# Redesigning a minibinder against a Novosphingobium toxin

Target, a Novosphingobium toxin or possibly one domain of it: MRVLEFSRAAVADLARIWRYSSANWGAQQADCYARELRYACRQLADGRKIGRMTIAQDGMFKLRSGAHMIYYRMTTKQVTVIRVLHAKQDVDRHL

Starting minibinder, 82 residues: MRRRRFSKREREIIRELRALERAILIIIGIDEREPIEAVDAVIEAIGGGRRREARRILRRFARRNPDFFYADEFLEIVDRLR

Folding the sequences together gives this model.
Amino acid sequence: MRVLEFSRAAVADLARIWRYSSANWGAQQADCYARELRYACRQLADGRKIGRMTIAQDGMFKLRSGAHMIYYRMTTKQVTVIRVLHAKQDVDRHL
Amino acid sequence: MRRRRFSKREREIIRELRALERAILIIIGIDEREPIEAVDAVIEAIGGGRRREARRILRRFARRNPDFFYADEFLEIVDRLR
């Protein structure tokens, strides 16, 4: 089982996602969606899911969760979530 | 007469503080009461026009909780009130 960590940019992404979701669907739905994102990150750290390697960066992987793509790096001991971006964004241009 | 406790800039800062709080508590999974109480105290200080006190609250919180790595993100949000 790997340690799960979040970059400063990923924390900002998650806050923005919660704010957007709350404004559009209310706080309860935003919390529910947030818990789904957390669960996906846990599955990556626990080795229950493995994302796809990205094309531009060594050691960077991505996994889709809901409307968002989780970008992360992985070692034998940890998963670090780097960014969480809307899945319709061209993330390779924004990384 | 409509009650406006916060300016437009203050409301935006408060929304950002709340969103960061929720991201940390729900998604990152740091389940501690102290960050919630600190954010509540900061919002109260902002509502009273006490911006220096809001920053002091966060700096004290950071000193008391060295293992809470996200205190600087809260400070950055509050610092935009200037």

The site spans two target helices and an adjoining strand. Target F6, V11, L14, A15, W18, A34 and L37 form a hydrophobic surface among charged residues, including R8, R19, D31 and R38. The binder covers it mainly with helix 1, assisted by loops and helix 4.

All structures and outcomes here are computed predictions, with no experimental check. Each design is compared with the parent sequence, meaning the best one so far.

## Design 1: F to K at position 69

The prediction for this swap is affinity-enhancing. Binder F69 sits in a loop with no stable target contact, whereas K69 forms a salt bridge with target E5. Binder I27 also gains contact with target F6, while binder I26 loses its backbone hydrogen bond to target R38. The new charge pair probably explains the gain, and K69 is carried forward.

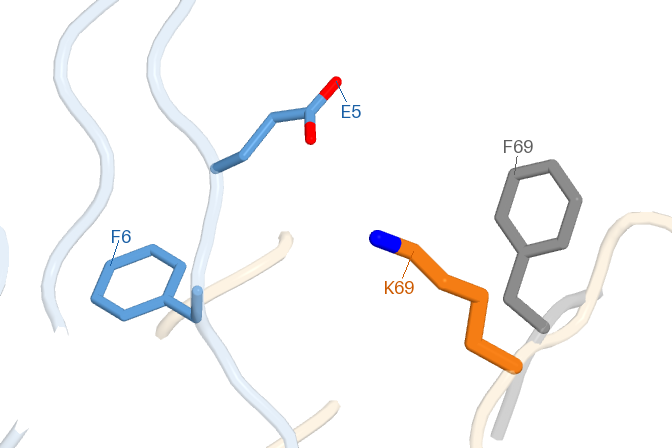
F to K at position 69 beside target E5 and F6, with the old side chain gray, the new one orange and target residues blue. Throughout, dashed lines are the polar contacts of just the one model drawn; a bond that most other predictions lack is treated as absent in the text.

## Design 2: A to F at position 23

Predicted binding by this variant trails far behind that of the parent sequence. Binder A23, in helix 1, rests against target L14 and A15. With F23, the binder cannot be placed reliably, so there are no new contacts to read. A rigid aromatic ring is probably too large for this space, and A23 stays.

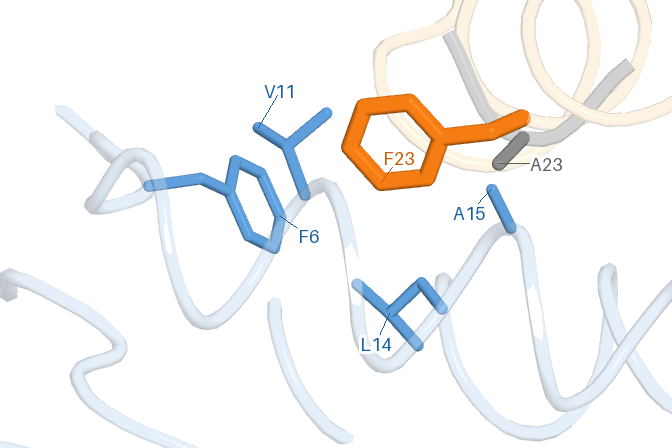
A to F at position 23, with target F6, V11, L14 and A15.

## Design 3: R to S at position 15, I to F at position 27, E to L at position 73

Carrying these swaps, the binder is greatly improved in predicted binding. In helix 1, binder R15 holds a positive charge near target R19, while S15 hydrogen-bonds to that arginine and lies against it. Binder I27 touches target F6, L14 and R38, and the larger F27 also reaches target A34 and L37. In helix 4, binder L73 trades the salt bridge of E73 with target R8 for packing against target R8 and V11.

Less repulsion and more buried hydrophobic surface are both plausible causes, but no single swap can take the credit. All three are kept.

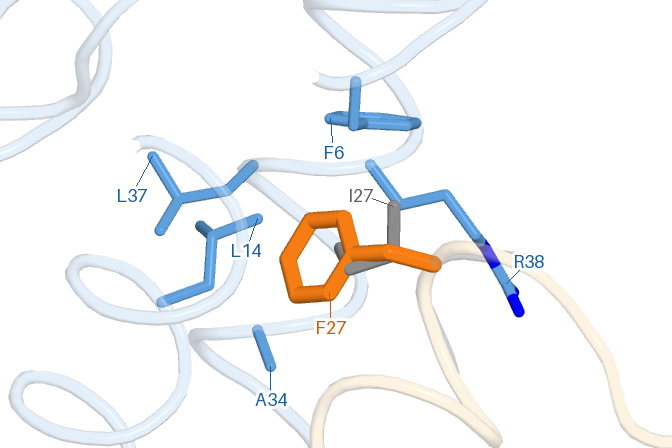
I to F at position 27, with target F6, L14, A34, L37 and R38.

## Design 4: G to P at position 29

Here the swap falls in the loop after helix 1, and modelled binding is enhanced by it. Neither residue makes a lasting target contact, and binder S15 and I24 lose some packing, so the contacts do not explain the gain. Proline may stiffen the backbone just beyond binder F27 and I28. P29 joins the parent sequence.

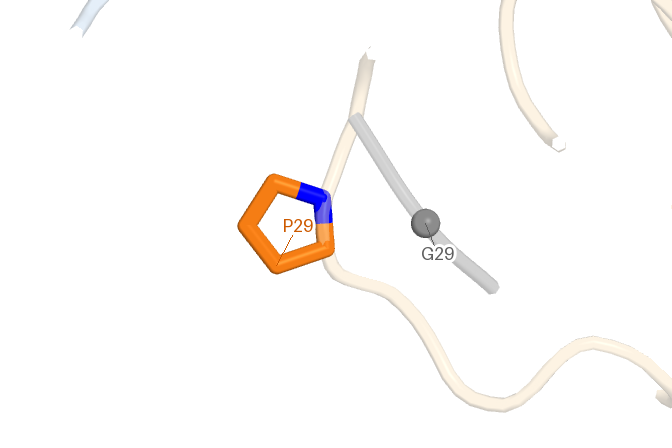
G to P at position 29, with no target residue near enough to draw.

## Design 5: R to K at position 80

As far as predicted binding goes, this swap is neutral. It preserves a positive charge on helix 4, and neither side chain engages the target. R80 stays.

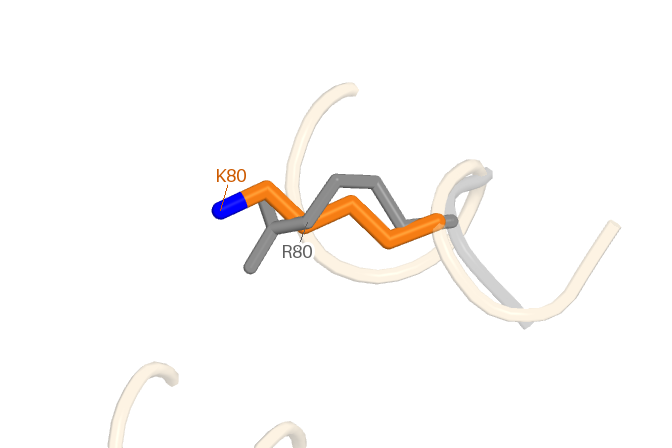
R to K at position 80, with no target residue nearby.

## Design 6: A to T at position 38

This swap seems inconsequential for computed binding. Both residues sit off the interface in helix 2, where the added bulk and hydroxyl appear to be tolerated. It is not adopted.

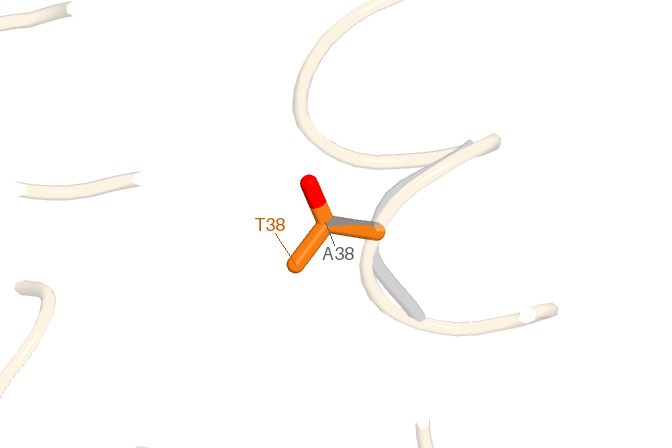
A to T at position 38, with no target residue in view.

## Design 7: R to E at position 52

The prediction for this charge reversal is affinity-neutral. Neither residue contacts the target from this spot in helix 3, which may be why the charge matters little. R52 stays.

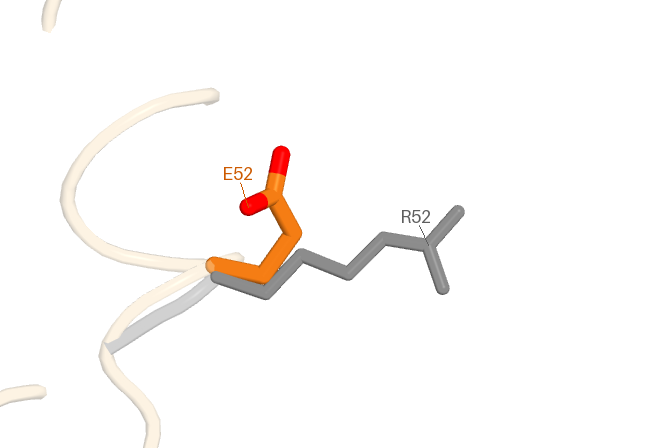
R to E at position 52, with no target residue close by.

## Design 8: R to L at position 3, E to Y at position 21, A to I at position 23

Modelled binding by this variant falls short of that of the parent sequence. Binder positions 3 and 21 have no stable target contact before or after. Binder I23 keeps the contacts of alanine with target L14 and A15 and adds target W18. Elsewhere, binder A19 gains target A15 and binder I28 loses target F6. This design alone cannot assign the blame, and none of its swaps is kept.

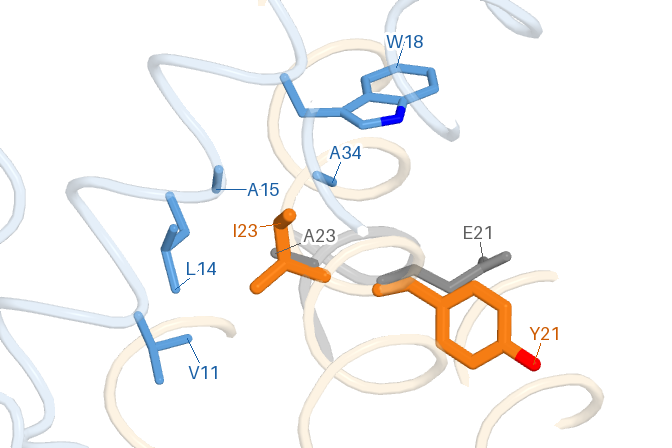
A to I at position 23 and E to Y at position 21, with target V11, L14, A15, W18 and A34.

## Design 9: A to I at position 23, P to F at position 35, R to E at position 52

With these swaps, the binder is essentially unchanged in predicted binding. Binder I23 again adds target W18, but binder I26 loses target A34, so one contact may offset the other. Binder positions 35 and 52 remain off the interface. Isoleucine seems to fit at position 23 where phenylalanine does not, but the parent sequence stands.

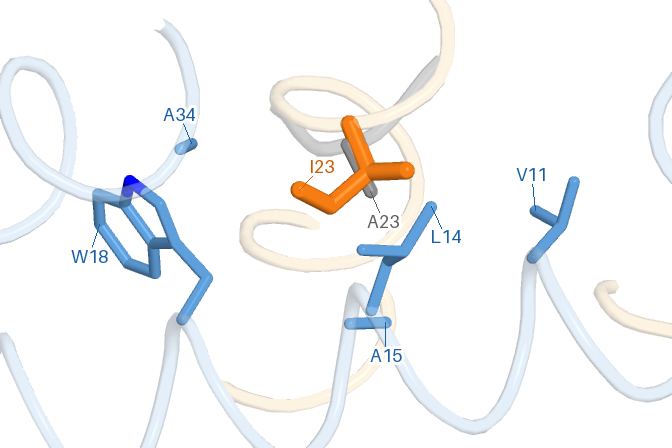
A to I at position 23, with target V11, L14, A15, W18 and A34.

## Design 10: I to T at position 46

Here the swap is in helix 2, and expected binding is diminished by it. Neither residue touches the target, and the contacts gained by binder A19 and I24 do not explain a loss. A smaller, polar threonine may weaken the binder's own hydrophobic packing. I46 stays.

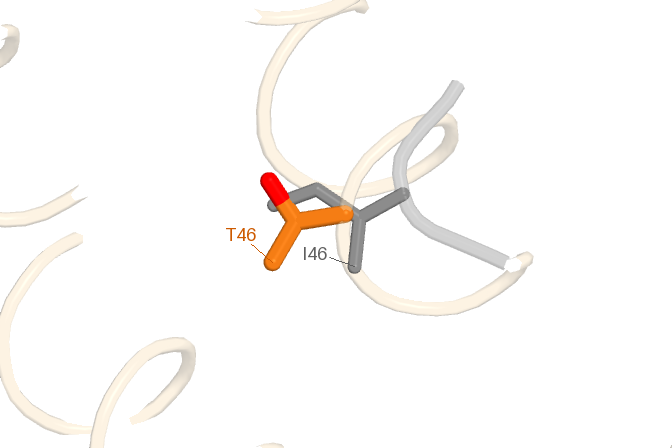
I to T at position 46, with no target residue within drawing range.

## Design 11: E to Y at position 21

For predicted binding to the target, this swap is detrimental. Position 21 lies on helix 1, but neither residue holds a target contact. The only change, binder I24 meeting target V11, leaves the cause unclear. The result does suggest that Y21 contributes to the loss in design 8. E21 is retained.

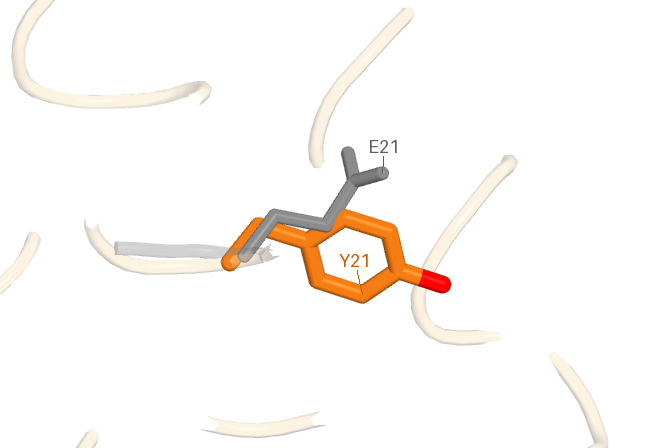
E to Y at position 21, with no target residue close enough to show.

## Design 12: I to A at position 57

Placed in the parent sequence, this swap appears highly unfavorable to modelled binding. Neither residue reaches the target from helix 3, and a new contact between binder A19 and target A15 does not account for the drop. Trimming isoleucine to alanine may leave a cavity in the fold that supports the interface. I57 stays.

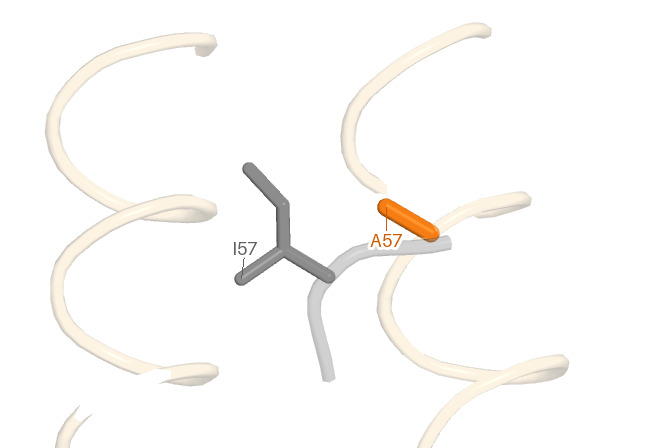
I to A at position 57, with no target residue nearby.

## Design 13: I to V at position 30

This swap is predicted to be affinity-reducing. Neither loop residue has a stable target contact, so the interface offers no explanation. The missing methyl group may help brace the loop against the rest of the binder. I30 is retained.

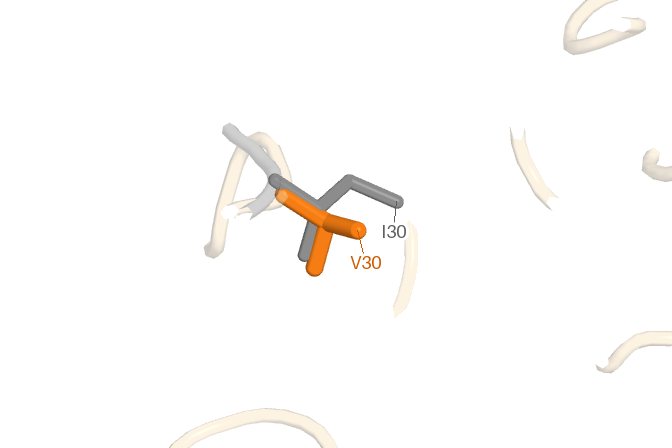
I to V at position 30, with no target residue in view.

## Design 14: E to M at position 16, A to I at position 23, G to R at position 48

Computed binding by this variant resembles that of the parent sequence. Binder M16 lies against target R19 as E16 does, and binder position 48 stays off the interface. As in design 9, binder I23 gains target W18 while binder I26 loses target A34. The swaps are not carried forward.

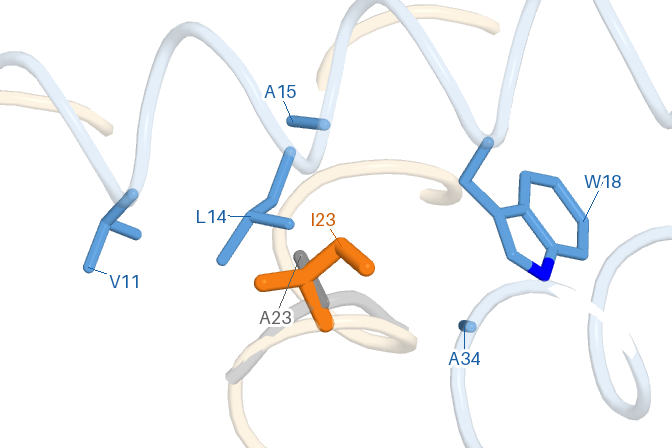
A to I at position 23, beside target V11, L14, A15, W18 and A34.

## Design 15: E to D at position 16, F to M at position 27, K to H at position 69

Carrying this set, the binder is severely impaired in predicted binding. Binder D16 replaces packing against target R19 with a salt bridge. Binder M27 keeps most contacts of F27 but loses target A34. Binder H69 gives up the salt bridge to target E5 and only grazes target R8.

Flexible methionine may fill the site less well than a ring, and mostly uncharged histidine is probably a poor substitute for lysine. The effects cannot be separated, and the set is dropped.

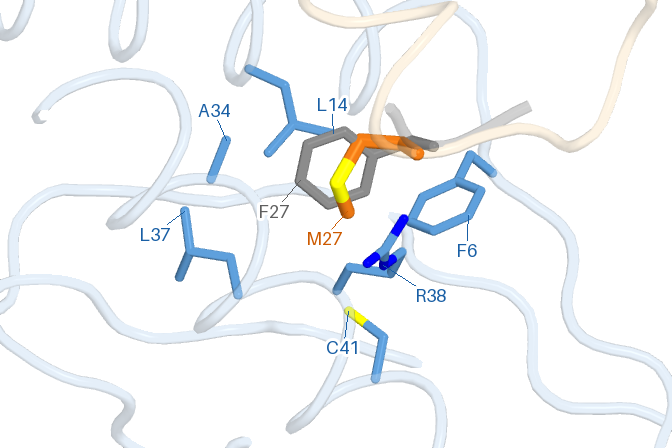
F to M at position 27, with target F6, L14, A34, L37, R38 and C41.

## Design 16: R to Y at position 22, I to W at position 28, K to H at position 69

Here three interface residues change, and predicted binding is sharply diminished. In the parent sequence, binder R22 lies against target W18 and pairs with target D31, binder I28 touches target F6, and binder K69 pairs with target E5. The variant has no trustworthy bound arrangement, so lost salt bridges and crowding by tryptophan are only possible explanations. Nothing is kept.

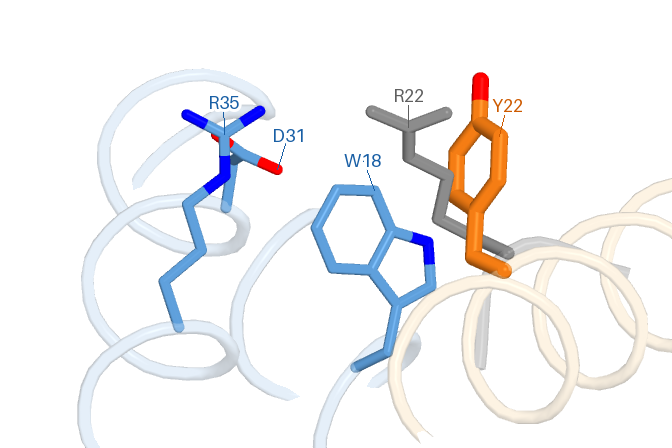
R to Y at position 22, with target W18, D31 and R35.

## Design 17: I to K at position 26, F to M at position 27, K to E at position 69

As far as modelled binding goes, this combination is very detrimental. Its placement is too uncertain to read contacts from. Binder I26 normally rests on target D31 and A34, so lysine would bring positive charge near target R35 and R38. Binder M27 removes the central ring, and binder E69 would face the like charge of target E5. Any of these could contribute, and the parent sequence stands.

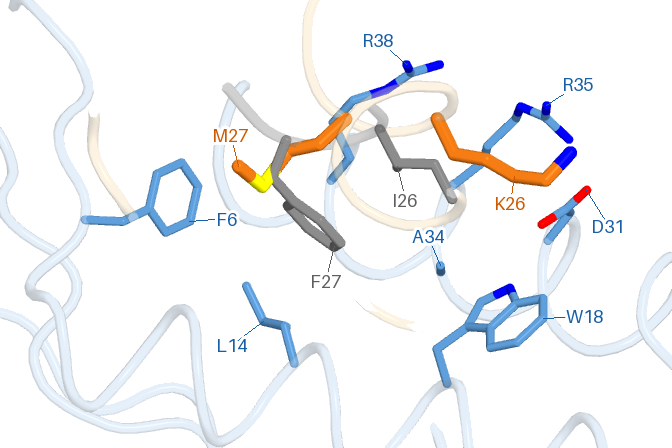
F to M at position 27 and I to K at position 26, overlaid on the pose of the parent sequence, with target F6, L14, W18, D31, A34, R35 and R38.

## The best design and what the target favors

Design 4 is the overall best, with far better predicted binding than the start. It carries the new residues S15, F27, P29, K69 and L73.

Final sequence: MRRRRFSKREREIISELRALERAILIFIPIDEREPIEAVDAVIEAIGGGRRREARRILRRFARRNPDFKYADLFLEIVDRLR

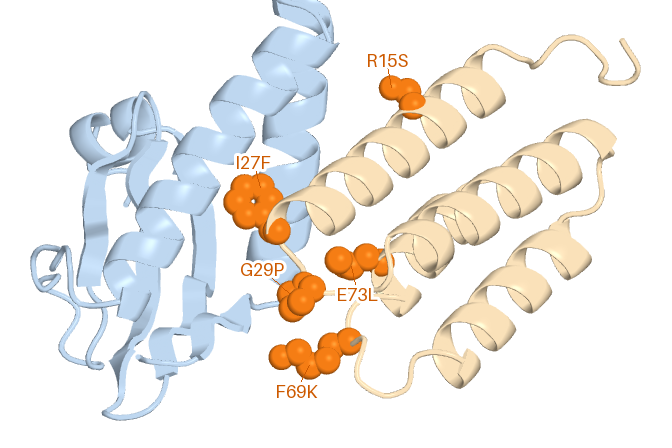
The final complex, with the target pale blue, the binder pale orange and side chains that differ from the start as orange spheres.

The predictions favor a hydrophobic center on binder helix 1. That means an aromatic F27 against target F6, L14, A34, L37 and R38, flanked by aliphatic binder I26 and I28. Binder A19, L20 and A23 cover the neighboring target helix. Alanine is enough at position 23, and isoleucine appears tolerated there without evident benefit.

Around that center, they favor complementary charges: binder K69 with target E5, binder R22 with target D31, and binder D72 with target R8. Binder Y70 and L73 cover target R8 and V11, with Y70 also hydrogen-bonding to the backbone of target F6. A small, polar binder S15 suits target R19, although the gain from S15, F27 and L73 is established only as a group.

The predictions argue against phenylalanine at binder position 23, tyrosine at 21, and combinations that strip out the ring at 27 or the positive charges at 22 and 69. Away from the interface, they favor proline at 29 and keeping the isoleucines at 30, 46 and 57, probably because these hold the binding surface in shape.